The target is a DUF2947 domain-containing protein from Gammaproteobacteria.

Target sequence: MKYIPLSEYKHAWVFRHAELTVPAEDLEQIKPLTPTAANDLWRNNISKQGKNPDDLADDDWPMLPLSWDAKGHWQERWESDDAQMPEEIVEELNFNIGWTPETTVYYCIDSDAVIETRWDIFCRHWKNFLFFDDNTILIGRKRKQAVQFHQDGTFDIGVKGTVPSASE

Starting nanobody, numbered sequentially rather than by an antibody scheme: EVQLVESGGGLVQPGGSLRLSCTASGMILIRYISGWYRQAPGNQRELAATINPKGFTYYADSVKGRFTISRDKNTVYLQMNSLKPEDTAVYYCHLDFREPGSHRTDYWGQGTQVTVSS

Backbone model:
């Protein structure tokens, strides 16, 4: 099995936040991977060396400045009660990334914790996802773009690099 | 090594208040997701309140407006006001900790009994 049922996921409460309501049809698209599937995805797309975003090696692509093209701010939009400020982060992400609403994305919390969803689902519910606040890396299935959301309240947008592998 | 020391439970009348504390040693608690779960007899353990490193909070519907979670560097607090008999449970401190070079690990306190009864 590739997925854990969302109802059995230990952090599913994030998507039941009373002030950040997630409709039932959107919940069906929020699919945590099994630890084994998450590890395979992480090792193939992020790092064979690091186990979480704080543990990446100097030559892992998220640590390379050339991977990142644009920067934004997410924390002040999270904290704002101005309804338009949350929409501005979505507009900024879409302007720089250009994924379709149906694009499959992976919210990579660490090497055994990855959530698969659709780009439109992430964009509608980004506050629920960012509750983790763990320097999380977002990538798309068969897409070159990546986002990293930093604990300092910023995010970077850029291009996913090649994962080094020993003697392949 | 991480140790969680809880205090503040007890017996209280309906409408009363209690303040739970959980102090973490061997780490800086404010950098991680922390909070309080509770378990009534015959029920599953459920999340009551949690707080992340940015200070963003979550409350279960059953406690929202009556409970307030807060923390400092090493301690997470749960202020419980307007207590009801249905709040009777063992309250567990929880830390969602990630060690360098490791995966996320759940740390639990031993639990403290809160009893709300006339």
């Amino acid at each position: 099995m590739k997925y854990i049922p969302l109802s059995e996921y230990k952090h599913a409460w994030v998507f039941r936040h009373a002030e950040l309501t997630v409709p039932a049809e959107d919940l069906e698209q929020i699919k945590p991977l099994t630890p084994t599937a998450a590890n395979d995805l992480w090792r193939n797309n992020i790092s064979k060396q690091g186990k979480n975003p704080d543990d990446l090696a100097d030559d892992d692509w998220p640590m390379l400045p050339l991977s990142w093209d644009a920067k934004g701010h997410w924390q002040e939009r999270w904290e704002s009660d101005d309804a338009q400020m949350p929409e501005e982060i979505v507009e900024e992400l879409n302007f720089n990334i250009g994924w379709t609403p149906e694009t499959t994305v992976y919210y990579c919390i660490d090497s055994d914790a990855v959530i698969e969803t659709r780009w439109d689902i992430f964009c509608r519910h980004w506050k629920n996802f960012l509750f983790f606040d763990d320097n999380t890396i977002l990538i798309g299935r068969k897409r070159k773009q990546a986002v990293q959301f930093h604990q300092d309240g910023t995010f970077d947008i850029g291009v996913k690099g090649t994962v080094p592998s020993a003697s392949e | 090594e991480v140790q969680l020391v809880e205090s503040g439970g007890g017996l209280v009348q309906p409408g009363g208040s209690l303040r739970l504390s959980c102090t973490a040693s061997g780490m800086i608690l404010i950098r991680y997701i922390s909070g309080w779960y509770r378990q009534a007899p015959g029920n599953q353990r459920e999340l009551a309140a949690t707080i992340n490193p940015k200070g963003f909070t979550y409350y279960a519907d059953s406690v929202k407006g009556r409970f307030t979670i807060s923390r400092d560097k090493n301690t997470v607090y749960l202020q419980m006001n307007s207590l009801k008999p249905e709040d009777t449970a063992v309250y567990y401190c929880h830390l969602d900790f990630r060690e360098p070079g490791s995966h996320r690990t759940d740390y639990w306190g031993q639990g403290t009994q809160v009893t709300v009864s006339s």

All structures and outcomes below are predictions from a structural model, unverified by measurement.

The first design makes the replacements K54→T and F56→I in the binder's CDR2. The starting binder, our incumbent, has no reliable pose, so neither old residue has known partners. Carrying these changes, the binder is predicted to underperform the incumbent. It finds no settled pose either, leaving the cause open.

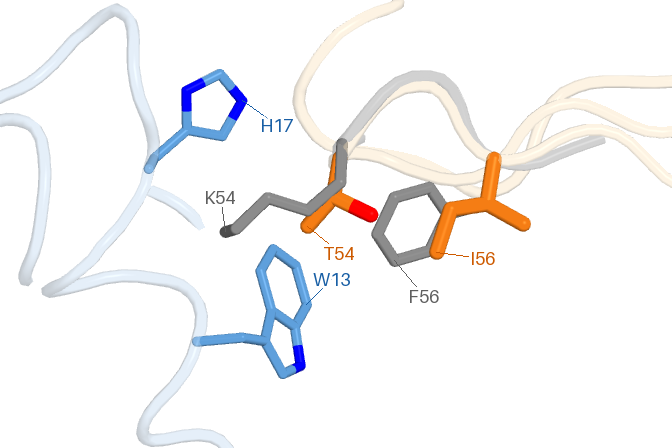
Overlay of K54→T and F56→I near target W13 and H17, with old side chains gray, new ones orange and target residues blue. These views use one predicted model apiece and draw its polar contacts as dashes; the text follows the consensus of the predictions, so the two can differ.

Next come F56→V and Y58→L in CDR2, with R98→S and G101→D in CDR3, all at positions without assignable contacts. Together they are a predicted setback for binding. The design shrinks two aromatics and makes CDR3 more negative, but no dependable pose shows which change matters.

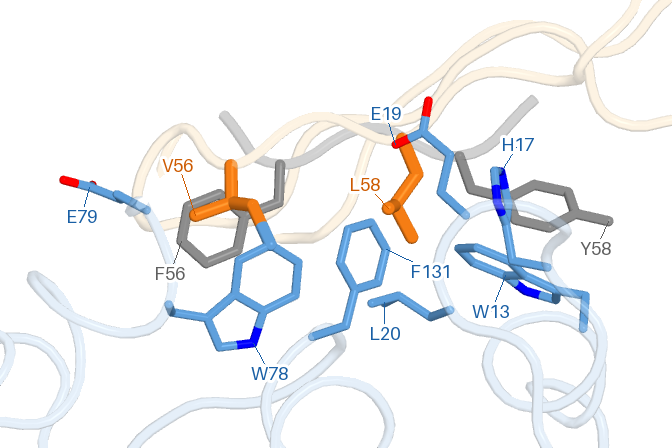
Y58→L and F56→V with target W13, H17, E19, L20, W78 and F131.

K54→R and T57→S are conservative replacements of CDR2 residues whose partners are unknown. The modelled hold on the target is looser. Keeping the positive charge at 54 and the hydroxyl at 57 leaves the placement uncertain, with no contacts to explain the loss.

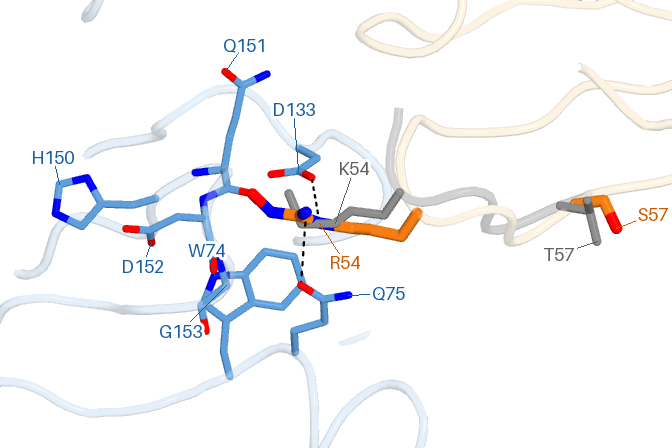
K54→R and T57→S with target W74, Q75, D133 and Q151.

Another design combines P53→N and K54→F in CDR2 with H103→N in CDR3, again with no established contacts to lose. Relative to the incumbent, the predicted association is about unchanged, and the start is retained. A pose does emerge, however. Binder F54 rests against target W74, Q75 and Q151, while binder N53 grazes Q151. Binder N103 lies against target D110 and hydrogen-bonds to S111 and D112. An aromatic ring beside tryptophan and an amide among polar groups are plausible pairings, though here they bring no net gain.

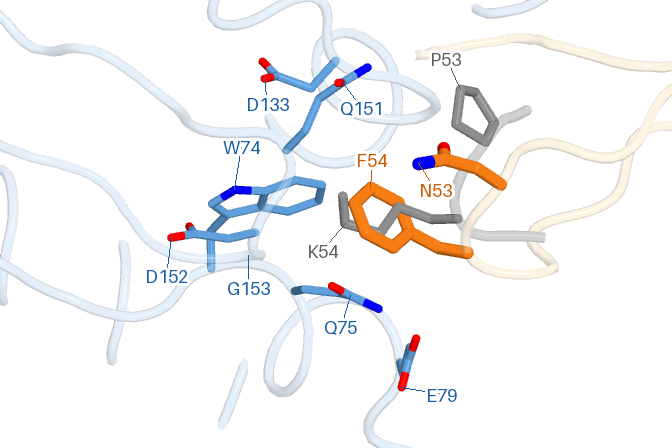
K54→F and P53→N with target W74, Q75, D133 and Q151.

I33→M in CDR1, Y58→F in CDR2, and R98→S and S102→L in CDR3 also alter residues with no known partners. With these in place, predicted binding is weaker than the incumbent's. The binder loses a charge and gains hydrophobic character without settling on a site, so the result has no structural explanation.

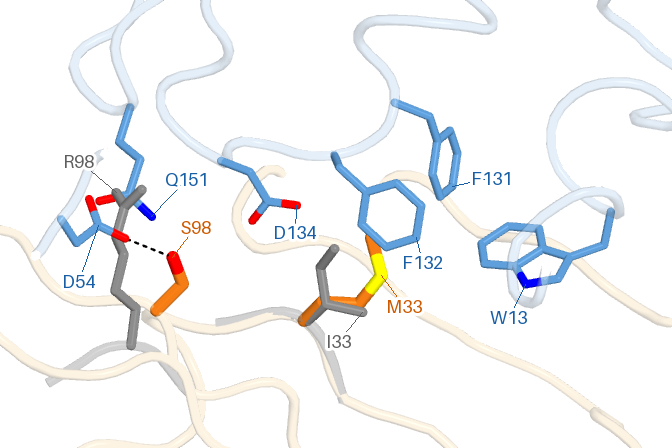
Overlay of R98→S and I33→M near target W13, D54, F131, F132 and D134.

F56→Q in CDR2 comes with D96→I, G101→Y and R104→K in CDR3, where the old contacts are likewise undefined. Given these, the model expects diminished binding. Putting tyrosine in place of glycine could restrict the loop, but without a trustworthy pose that is only a guess.

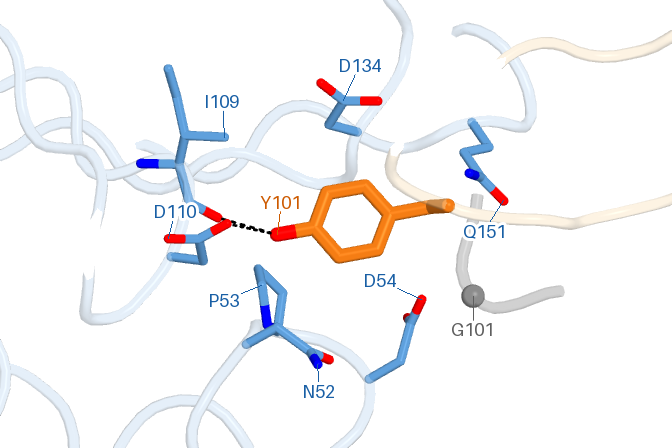
Overlay of G101→Y near target N52, P53, D54 and D110.

Y58→F in CDR2 is now paired with R98→A and R104→D, which remove both CDR3 arginines. None of the old residues can be placed on the target. This binder is predicted to fall short of the incumbent, and its own position stays unresolved. The shift toward negative charge may be unhelpful against an acidic protein.

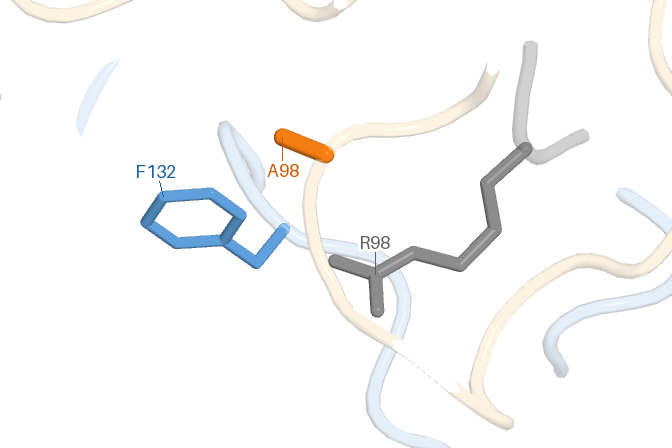
Overlay of R98→A near target F132.

Still working from the unplaced start, the next design takes K54→F and Y58→L in CDR2, with D96→S and P100→L in CDR3. The set is a predicted improvement for binding and becomes the incumbent. Binder F54 nestles against target W74, Q75, W78 and D133, and binder L58 against target H17, E19, L20 and F131. In CDR3, L100 meets target D54 and D55, while S96 only brushes target H11.

CDR2 now offers nonpolar side chains to two patches rich in rings, a likely source of the gain. Yet F54 and L58 have each appeared without success in other company, so no single replacement earns the credit.

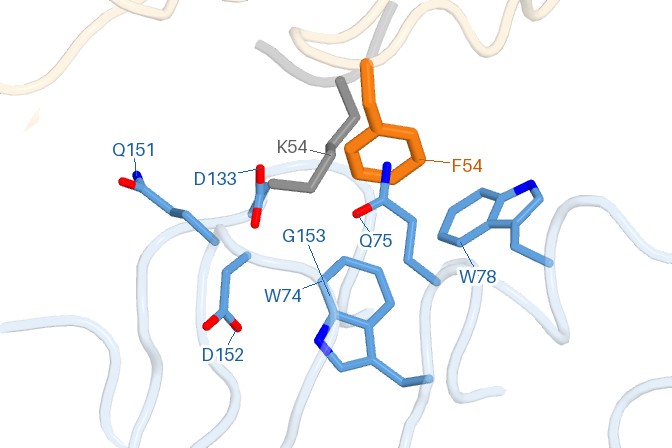
K54→F with target W74, Q75, W78 and D133.

N52→R, F54→T and L58→Q all fall in CDR2. Binder N52 lies against target F131 and hydrogen-bonds to its backbone, while F54 and L58 cover the patches just described. The computed hold is far looser, and no reliable pose survives. Probably threonine and glutamine bury less nonpolar surface, and arginine is too long to reproduce the asparagine's bond.

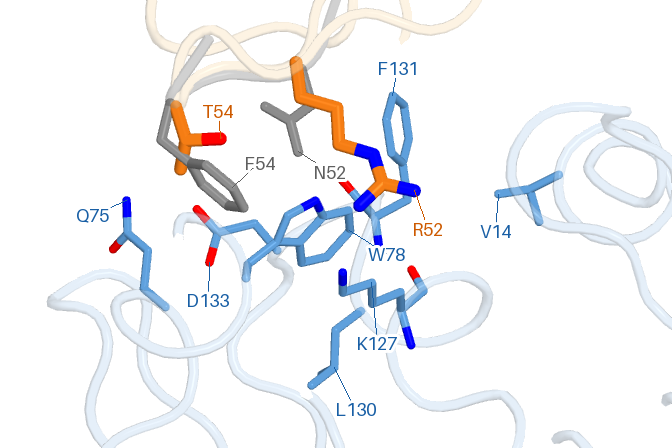
Overlay of F54→T and N52→R near target Q75, W78, F131 and D133.

R98→Y, E99→R, R104→G and D106→N rework CDR3. Binder R98 forms a salt bridge with target D54, lies against target N52 and D134, and hydrogen-bonds to the backbone of I109 and D134. Binder R104 bridges to target D134, rests on H11 and F132, and bonds to K10 through its own backbone. Binder E99 and D106 make only glancing contact. The replacements greatly weaken the predicted association, and the pose dissolves. Losing both arginines from an acidic surface is the likeliest cause, and a new one at 99 does not appear to compensate.

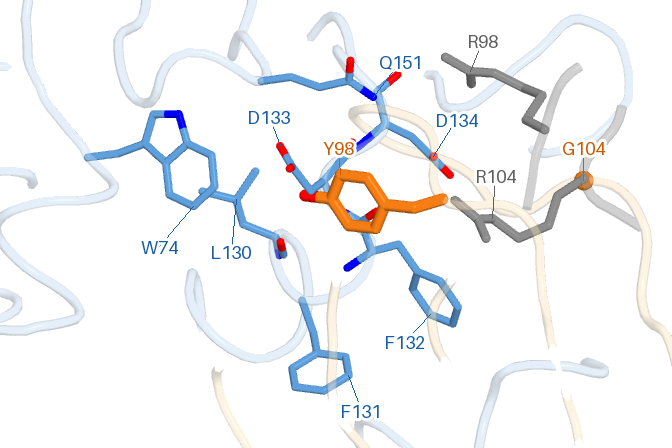
Overlay of R98→Y and R104→G near target F131, F132, D133 and D134.

L58→Y restores the starting residue in CDR2, and H103→T accompanies it in CDR3. The leucine sits against target H17, E19, L20 and F131, and the histidine lies along target K51, D110 and D112, hydrogen-bonding to both aspartates. With this pair, modelled binding is much weaker than the incumbent's, and the placement becomes uncertain. Threonine may be too short to reach the aspartates. Tyrosine may crowd its patch, although an earlier design did find a pose with Y58.

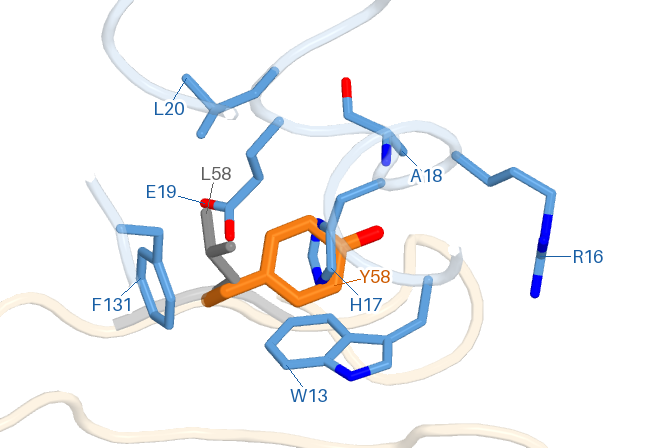
Overlay of L58→Y near target H17, E19, L20 and F131.

I33→L alone changes a CDR1 residue that rests on target F131 and F132. The model expects essentially unaltered binding, so the incumbent stays. Leucine touches the same rings, as suits an isomer of equal size. Elsewhere, binder R31 gains a salt bridge to target D54 and binder F56 meets target Q75. Binder Y37 loses its hydrogen bond to target W13, and R104 leaves target H11. These shifts seem to cancel.

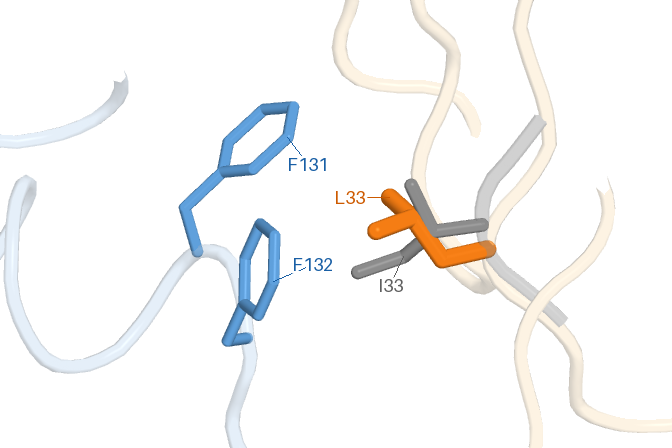
I33→L with target F131 and F132.

I33→L returns alongside P53→N in CDR2, where the binder's proline scarcely reaches target F131 and D133. This design is predicted to outperform the incumbent, and both replacements are kept. L33 holds the phenylalanine contacts and Y37 again loses its bond, but binder N53 now hydrogen-bonds to target D133. Since I33→L was neutral alone, the gain probably comes from asparagine, which supplies a donor that proline lacks. It made no such bond in its earlier appearance, so its value seems to depend on context.

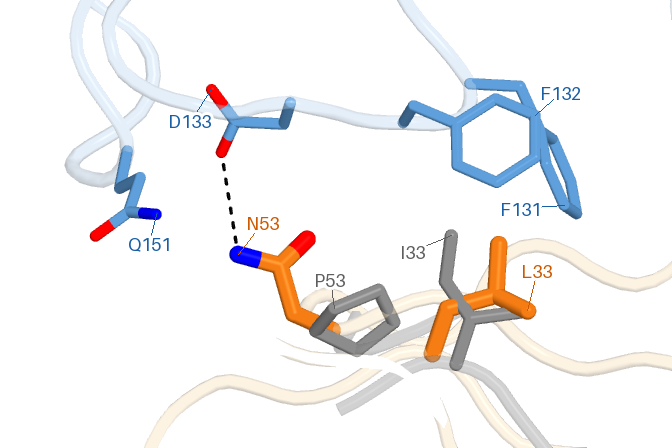
I33→L and P53→N with target F131, F132 and D133.

The following design carries I30→R in CDR1, with L100→E and H103→N in CDR3. In the incumbent, I30 and L100 have no persistent target contact, while H103 rests on and hydrogen-bonds to target D110 and D112. The combination improves predicted binding and is carried forward. R30 and E100 find no steady partners. Binder N103 stays against target D110 and hydrogen-bonds to target N52, S111 and D112, and binder R98 settles against target D54. A compact amide that both donates and accepts bonds may fit this polar site well, though the other replacements could contribute indirectly.

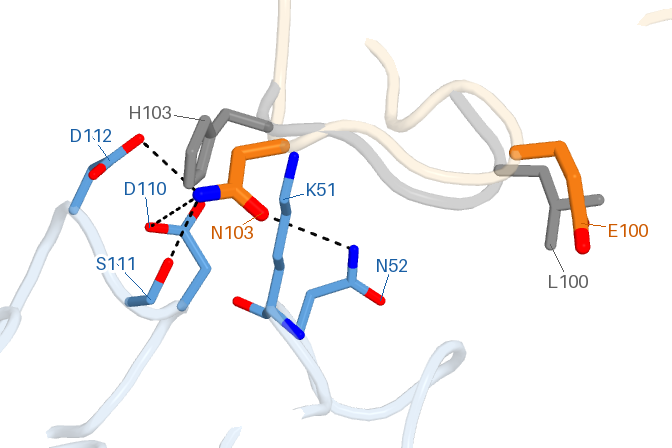
H103→N and L100→E with target K51, N52, D110, S111 and D112.

E99→P changes a CDR3 residue with no lasting target contact. The predicted hold is tighter, making this the incumbent. Proline has no steady partner either, but its neighbors adjust. Binder R98 gains a salt bridge to target D110 and shifts its packing from target D54 to target P53. The backbone of binder G101 bonds to target K51, while R104 gives up its bridge to target D134. Proline may stiffen the loop in a useful shape, and removing a negative charge near an acidic surface may also help.

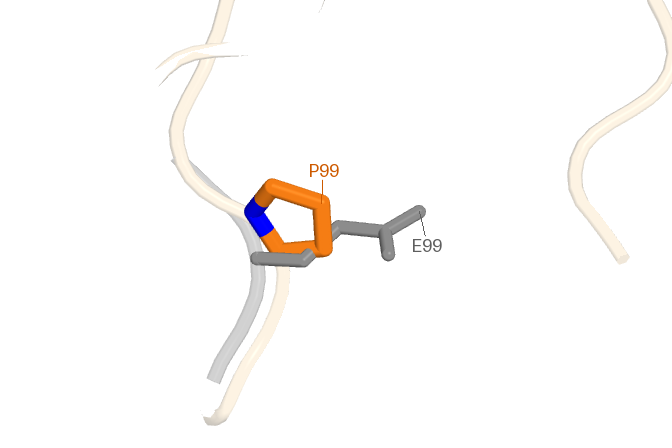
Close-up of E99→P, with no target residue near enough to draw.

F56→L in CDR2 joins S96→P and R98→E in CDR3. Binder F56 rests on target Q75 and W78, S96 skims target H11, and R98 forms salt bridges with target D54, D110 and D134. The predicted association is weakened sharply, with no credible pose left. Glutamate facing that cluster of aspartates would be repelled, which makes it the leading suspect. The lost ring and added proline may also cost something.

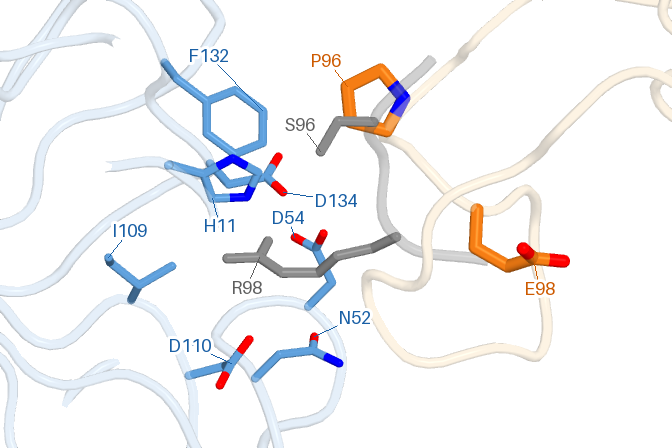
Overlay of R98→E and S96→P near target H11, D54, D110 and D134.

S102→R and R104→L both lie in CDR3. The old residues use their backbones to hydrogen-bond to target N52 and D110, respectively, and the R104 side chain also bonds to the backbone of target F132. With these replacements, binding is expected to be weaker than the incumbent's. The bonds made by the binder's backbone persist, and binder F54 picks up target G153, but leucine cannot bond to F132. That loss is a plausible cause, especially as the R102 side chain adds no partner.

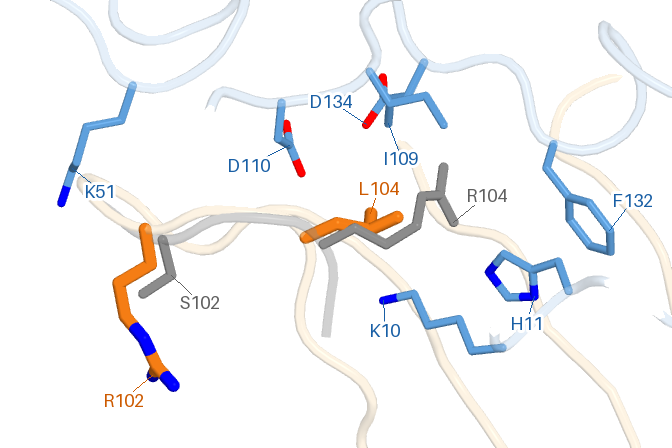
R104→L and S102→R with target K10, K51, D110, F132 and D134.

The best design is therefore the incumbent that gained E99→P. It also carries I30→R, I33→L, P53→N, K54→F, Y58→L, D96→S, P100→E (by way of leucine) and H103→N. It has a confidently modelled interface and is predicted to bind far better than the start.

Final sequence: EVQLVESGGGLVQPGGSLRLSCTASGMILRRYLSGWYRQAPGNQRELAATINNFGFTLYADSVKGRFTISRDKNTVYLQMNSLKPEDTAVYYCHLSFRPEGSNRTDYWGQGTQVTVSS

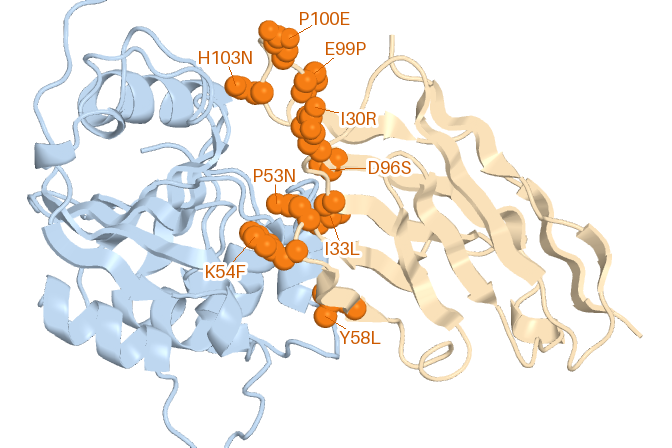
The final complex, with the target pale blue, the binder pale orange and side chains that differ from the start as orange spheres.

For this target, the predictions favor nonpolar cover over its aromatic surface. Binder F54 and F56 supply rings against target W74, Q75 and W78, and binder L58 fits beside target L20 and F131. Either leucine or isoleucine at binder 33 covers target F131 and F132, while binder L47 and T50 rest on target W13. Small amides suit binder 52, which bonds to the backbone of target F131, and apparently 53, although its bond to target D133 does not persist in the final model.

On the acidic surface, the predictions favor positive charges and hydrogen-bond donors. Binder R98 is central, engaging target D54, D110 and D134, with support from binder R31. Binder N103 suits target S111 and D112, R104 reaches the backbone of target F132, and proline at 99 appears to shape the loop. Further salt bridges join binder K64 to target E19 and binder D106 to target K10.

The predictions argue against removing the arginines at binder 98 and 104, especially for an acid, and against polar side chains at 54 and 58. Those changes all came in groups, so the individual costs remain inferences.